A binder at this site must cover nonpolar side chains spread along several helices while accommodating the charged and polar groups between them. The target is an outer membrane protein from Megasphaera, possibly a single domain of it, and the binder is a 67-residue minibinder. All structures and effects on binding come from computational prediction, not laboratory measurement.

Target sequence: MKLKKQLASLAVMGMMSLVAASSAFASGVGYVNFDTLVQSHKDFPKVSAQMQAAVKDANEQFAKKAPKMKTDQERQNLGRELAQNLSKLENKLIVPIEKDVVSKVDQVRKDKGLDCIVAQGAIISGNENATDETEAVKALLK

Starting binder: SKEVVDEAIEVAEGMGSFYLKQQFKETYKKNPEILDDIKEAIKKDDSDDDLFFLMAQLFYLYKKRDN

Modelled complex:
């Protein structure tokens, strides 16, 4: 009689272990809208202000130089140069924000015990089983 | 509508710029006709090399007009 109770207890512990393992395996997948997180970052308004000032300067430069150019090709070359400079400036200013966003996404992943957080739209099937963590990460970027 | 806004965002996504995407969203709220200007600029531009500056000019002019 005591041996049958012990065996039943081991079987229950075995079943509980399987359930616990299944629960740990299903601990979760999250997703975020990365573009939204970058644009919600506390330093993004500073990047926008710097870009707006650079765009103003680029427009003033174009307005001064373009009428003095002899060909449409010269004006197009000026526009290309200004576009390249603005793009390079934005990339320089955005990289620190992107790094901070990635860091905060990982912090939320760890804090919530998720296995991974993926980009929104990367989930082809099973999106209803994944948690949108955009707002949780956004709160850390304010 | 949301479908029109989503189309406009897809146009801006081709530029690959967080700044331009934000500027489009802000400017479109007050100036929905800017979508037509963006589409016209893309249609007339036979290369993408100066598109960043062209879009930046459009947003700058609308913002200046709104002030």
């Amino acid at each position: 009689m005591k041996l049958k109770k012990q065996l039943a207890s081991l079987a229950v512990m075995g079943m509980m272990s399987l359930v616990a393992a299944s629960s740990a395996f299903a601990s979760g997948v999250g997703y975020v809208n990365f573009d939204t997180l970058v644009q919600s970052h506390k330093d993004f308004p500073k990047v926008s202000a710097q870009m707006q000032a650079a765009v103003k300067d680029a427009n003033e430069q174009f307005a001064k130089k373009a009428p003095k150019m002899k060909t449409d090709q010269e004006r197009q070359n000026l526009g290309r140069e200004l576009a390249q400079n603005l793009s390079k400036l934005e990339n320089k200013l955005i990289v620190p924000i992107e790094k901070d966003v990635v860091s905060k996404v990982d912090q939320v992943r760890k804090d919530k015990g998720l296995d991974c957080i993926v980009a929104q739209g990367a989930i082809i099937s099973g999106n209803e089983n994944a948690t949108d963590e955009t707002e949780a990460v956004k709160a850390l970027l304010k | 509508s949301k479908e029109v806004v989503d189309e406009a965002i897809e146009v801006a996504e081709g530029m690959g710029s967080f700044y331009l995407k934000q500027q489009f969203k802000e400017t479109y709220k007050k100036n929905p006709e800017i979508l037509d200007d963006i589409k016209e600029a893309i249609k007339k531009d036979d290369s993408d090399d100066d598109l960043f500056f062209l879009m930046a000019q459009l947003f700058y002019l609308y913002k200046k007009r709104d002030n």

Initially, binder helix 2 sets F18 and Y19 against the target surface around F44 and M51, while helix 4 brings F53 against target F62 and L82. Each variant is compared with its parent, the best design so far.

## Variant 1: D45→A

The predicted binding outlook for D45→A is strongly positive, and this variant becomes the parent. Neither side chain at this loop position contacts the target steadily, but binder D46 and D50 gain hydrogen bonds to target Q76. Removing a charge from an acidic loop may help its neighbours settle.

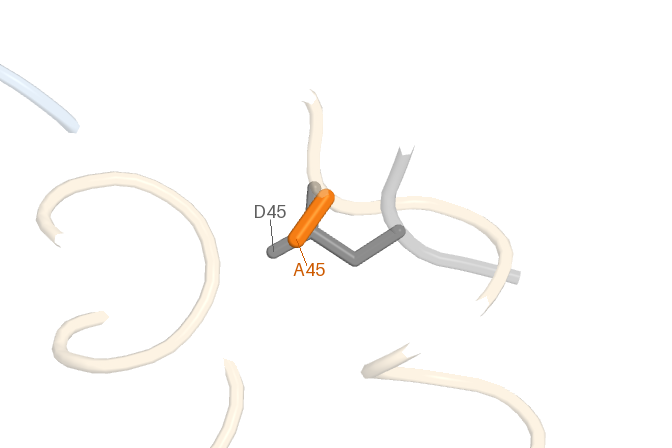
D45→A, with the old side chain gray and the new one orange; target residues, blue in close-ups, are too distant to appear. The close-ups each come from a single predicted structure, whose polar contacts are dashed; the discussion ignores those that don't recur across predictions.

## Variant 2: D50→Y, F52→Y, K63→E

Under D50→Y, F52→Y and K63→E, all in helix 4, the interface is expected to weaken, so the parent stays. Y50 still touches target Q76 but gives up the hydrogen bond to it and a salt bridge to R80. Y52 adds a hydrogen bond to target E90, and position 63 remains peripheral. The lost polar contacts may outweigh that gain.

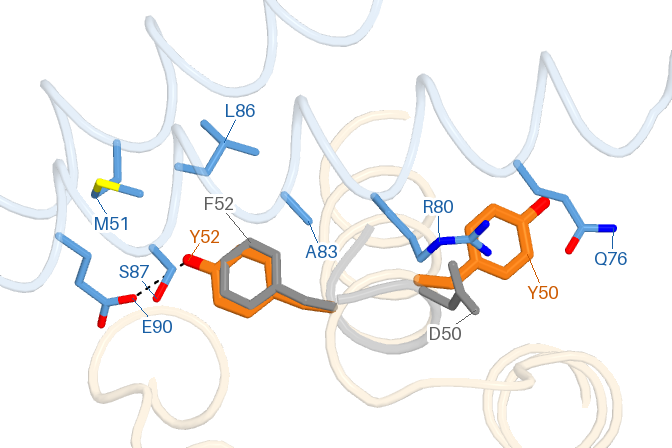
F52→Y and D50→Y, with target Q76, R80, A83, L86 and E90.

## Variant 3: L20→F, D50→Y

Once L20→F and D50→Y are made, the modelled interaction is strengthened, and both carry forward. In helix 2, F20 reaches target M51 and V55, where leucine had no steady contact. Y50 trades aspartate's polar bonds for a seat against target F62, Q76 and G79, and the binder shifts. Added nonpolar burial is a plausible cause, though neither substitution is isolated.

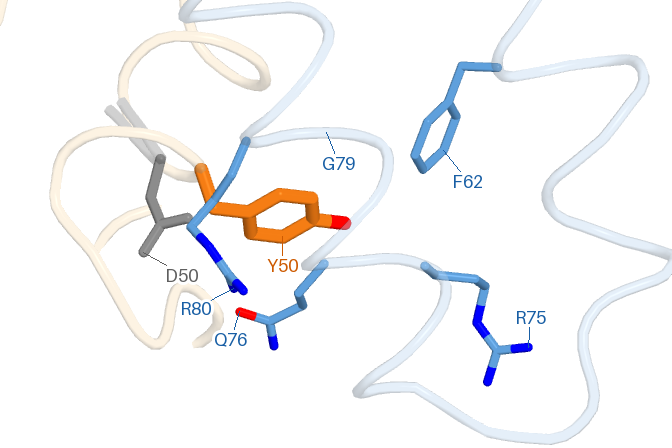
D50→Y, with target F62, Q76, G79 and R80.

## Variant 4: D49→E

The computed outlook for D49→E is neutral, and the parent is retained. The longer helix 4 side chain still lies against target R80 but loses the hydrogen bond to Q84, suggesting that this bond is dispensable.

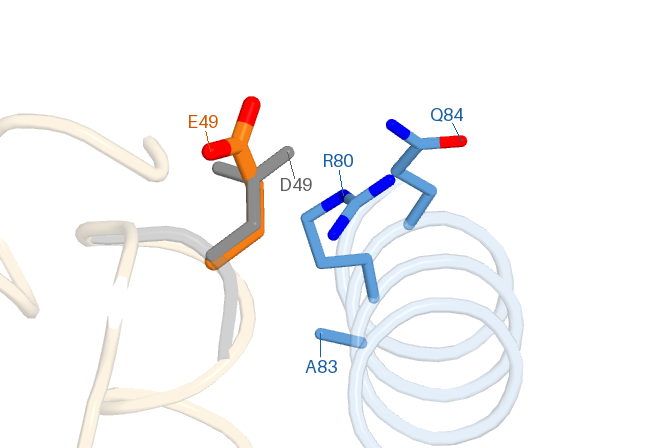
D49→E, with target R80, A83 and Q84.

## Variant 5: Y19→I, Y50→F

Under Y19→I and Y50→F, the predicted interface becomes weaker, and neither is kept. F50 preserves the tyrosine's contacts. I19 adds target F44 and V47, but neighbouring binder F20 loses M51 and V55. The branched side chain may therefore change how helix 2 sits.

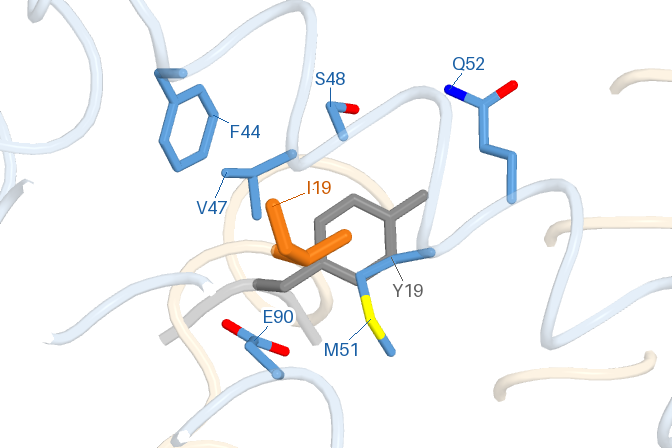
Y19→I, with target F44, V47, S48, M51 and E90.

## Variant 6: D49→N, Y50→N

Once D49→N and Y50→N are made, the modelled interaction is severely undermined, and the parent stands. N49 loses its charge beside target R80 and the hydrogen bond to Q84. N50 retains target Q76 but not F62 or G79, as expected when a small amide replaces a ring. Either loss could contribute.

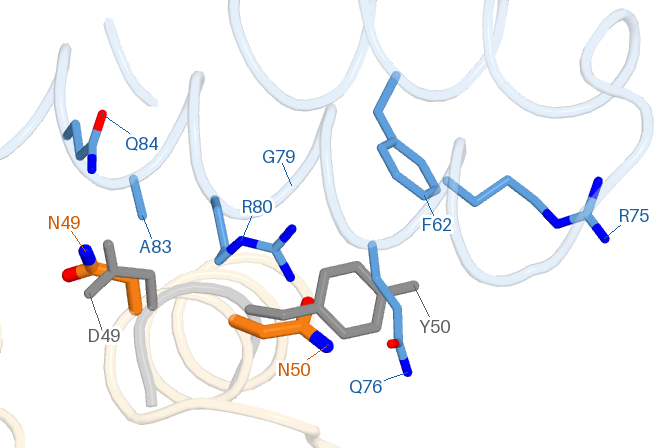
Y50→N and D49→N, with target F62, Q76, G79, R80 and Q84.

## Variant 7: S17→M, K21→N, Y60→L

For S17→M, K21→N and Y60→L, the predicted outlook is strongly negative, and the set is dropped. Loop residue 17 now bonds to target E90 only through backbone, and N21 in helix 2 loses the salt bridge to target D35. In helix 4, L60 leaves target V55 and K56 for N59. The binder also shifts, and the individual effects cannot be separated.

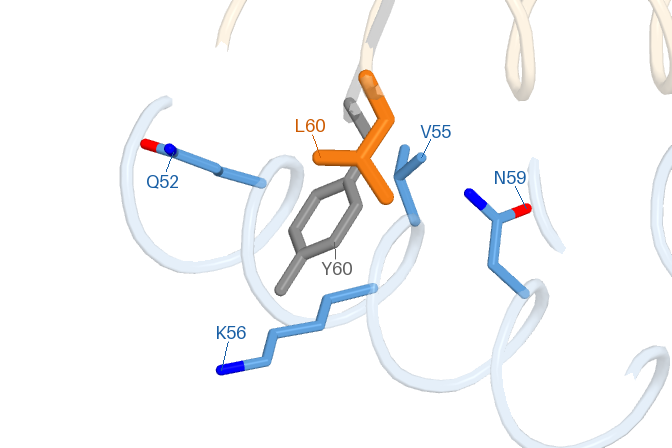
Y60→L, with target Q52, V55, K56 and N59.

## Variant 8: M15→Y, D46→Y

Under M15→Y and D46→Y, the interface is expected to become much weaker, leaving the parent in place. Y15 in helix 1 rests on target S87 but loses A83 and the backbone hydrogen bond to S87. In the loop, Y46 forfeits the salt bridge to target R80 and the hydrogen bond to Q73. One or both bulky phenols may fit poorly.

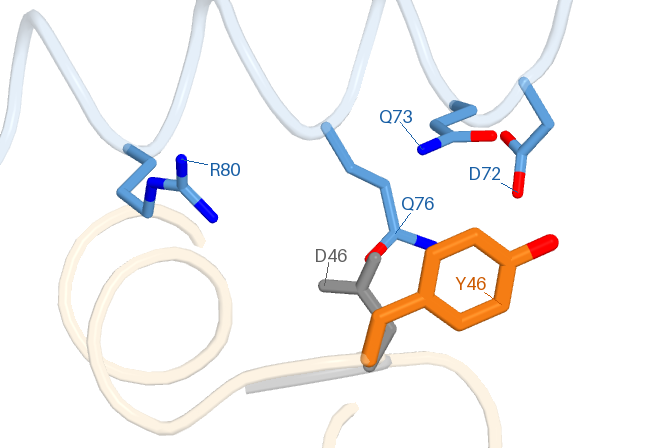
D46→Y, with target D72, Q73, Q76 and R80.

## Variant 9: D46→G, Q57→N

With D46→G and Q57→N, the computed interaction is preserved at about the parent's level, and neither is adopted. G46 keeps only the backbone hydrogen bond to target Q76, while N57 in helix 4 adds a hydrogen bond to target N59. Unless gains elsewhere compensate, the missing R80 salt bridge alone seems insufficient to explain variant 8.

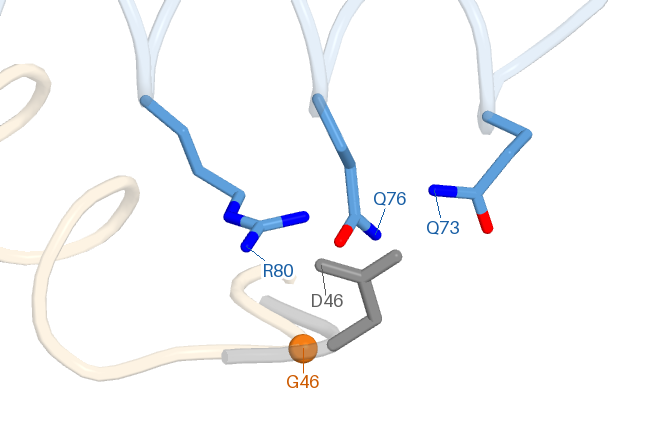
D46→G, with target Q73, Q76 and R80.

## Variant 10: S17→K

The predicted outlook for S17→K is negative, so serine stays. Serine hydrogen-bonds to target E90, whereas lysine only grazes it despite its complementary charge. A short, well-placed donor appears to suit this loop better than a long, flexible cation.

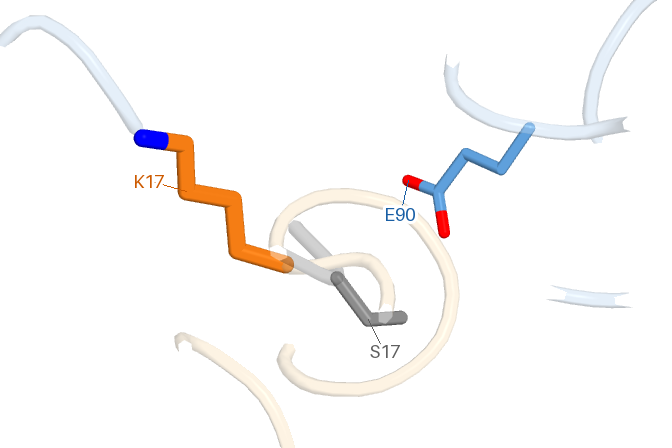
S17→K, with target E90.

## Variant 11: E7→R, M15→F, Y50→F

Under E7→R, M15→F and Y50→F, the modelled interface becomes stronger, giving a new parent. Position 7 in helix 1 has no steady target contact before or after. F15 loses the backbone hydrogen bond to target S87 but covers both A83 and S87, which Y15 did not. F50 retains target F62, Q76 and G79, so the hydroxyl appears unnecessary. Binder F18 also gains target F34 and I94, but no single substitution can be credited.

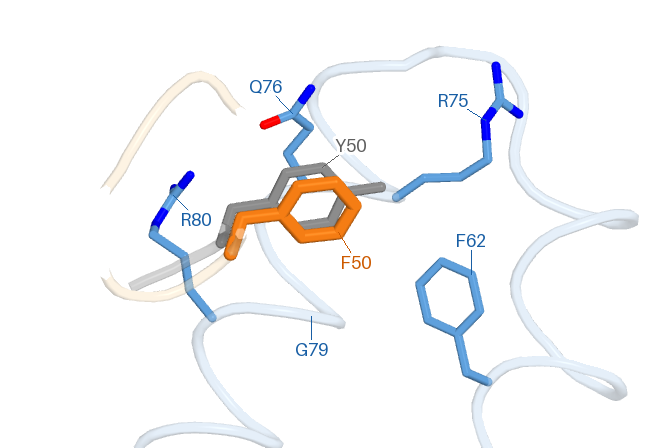
Y50→F, with target F62, Q76, G79 and R80.

## Variant 12: K44→D

Once K44→D is made, the predicted interaction is essentially unchanged, and the parent remains. This helix 3 residue keeps its backbone hydrogen bond to target Q76, which probably explains its tolerance of charge reversal.

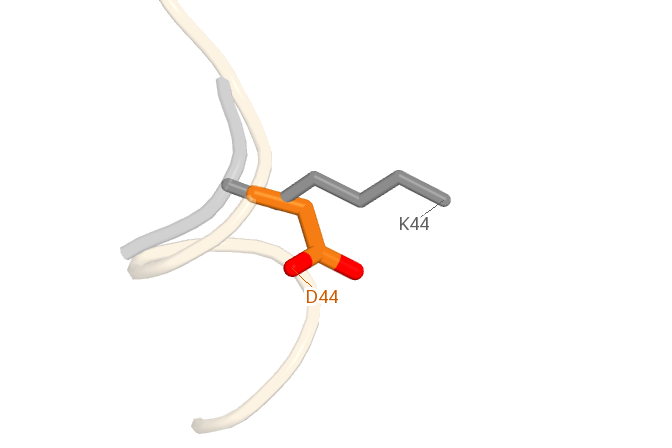
K44→D, with no target residue near enough to be drawn.

## Variant 13: A45→D, D49→N

The computed outlook for A45→D with D49→N is strongly negative, and both are discarded. D45 hydrogen-bonds to target Q76, which alanine only brushed, but binder K44 and D46 lose their backbone bonds to it. N49 again loses target Q84. The result is consistent with variant 1, although removing the charge at 49 may also matter.

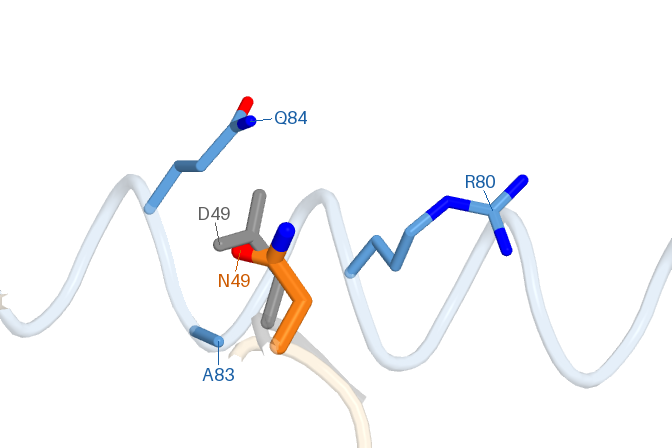
D49→N, with target R80, A83 and Q84.

## Variant 14: D37→E

Under D37→E, the interface is expected to be neither stronger nor weaker, and the parent is kept. This helix 3 position retains its charge, and neither acid engages the target consistently.

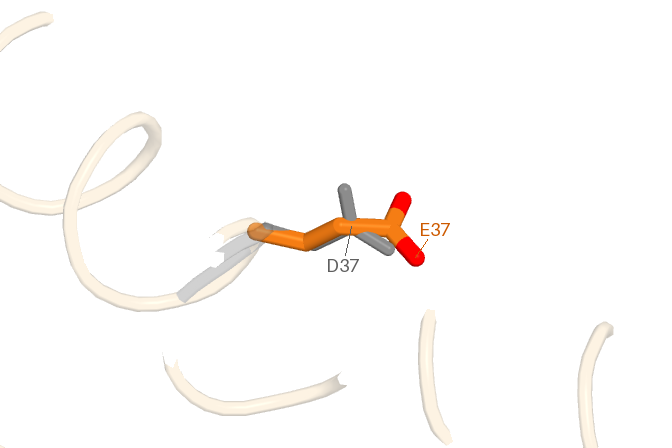
D37→E, with no target residue within drawing range.

## Variant 15: K21→E, F50→I

Once K21→E and F50→I are made, the predicted interaction is greatly undermined, and neither carries forward. The binder cannot be placed reliably, so its new contacts are unknown. Judging from the parent, E21 would replace the salt bridge to target D35 with repulsion, and isoleucine may not fill the ring's place beside target F62 and G79.

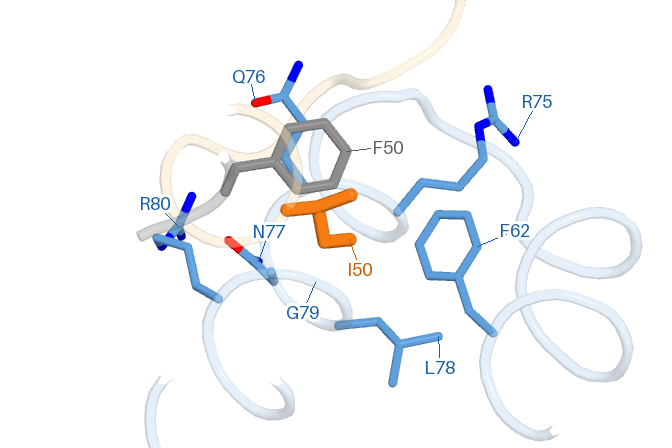
F50→I overlaid on the parent's pose, with target F62, Q76, G79 and R80.

## Variant 16: E13→F

The modelled outlook for E13→F is negative, and the parent is unchanged. Glutamate at this helix 1 position has no steady target contact, and phenylalanine only skims target D35. The contacts do not explain the decline.

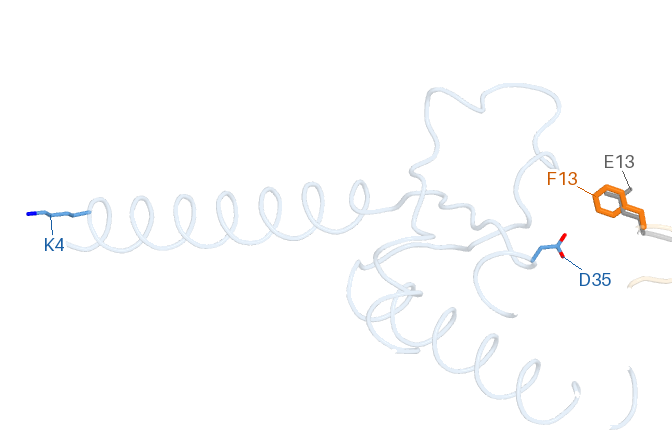
E13→F, with target K4 and D35.

## Final design and target preferences

Variant 11 is the best overall, ranking far above the start with a confidently predicted interface. It carries E7→R, M15→F, L20→F, D45→A and D50→F.

Final binder: SKEVVDRAIEVAEGFGSFYFKQQFKETYKKNPEILDDIKEAIKKADSDDFLFFLMAQLFYLYKKRDN

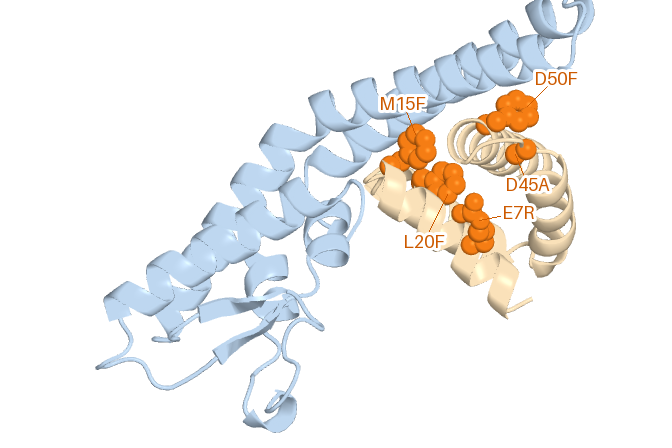
The final complex, with the target pale blue, the binder pale orange and side chains that differ from the start as orange spheres.

The predictions favor aromatic side chains across the nonpolar surface. Binder F18 covers target F34, V38, F44 and I94, and Y19 meets target S48 and M51. Binder F50 and F53 share the patch at F62 and G79, F15 lies over A83, and Y60 covers V55. Of these, F18 and F53 are never varied, so their role rests on contacts alone.

Around these rings, the favored designs keep serine at 17 for target E90, lysine at 21 for target D35, and an acid at 49 beside target R80. Alanine at 45 gives the clearest single gain, apparently by helping its loop meet target Q76.

The predictions disfavor aspartate at binder position 45, lysine at 17 and phenylalanine at 13. On the less direct evidence of combined substitutions, they also argue against losing the charge at 21 or 49, or the ring at 19 or 50.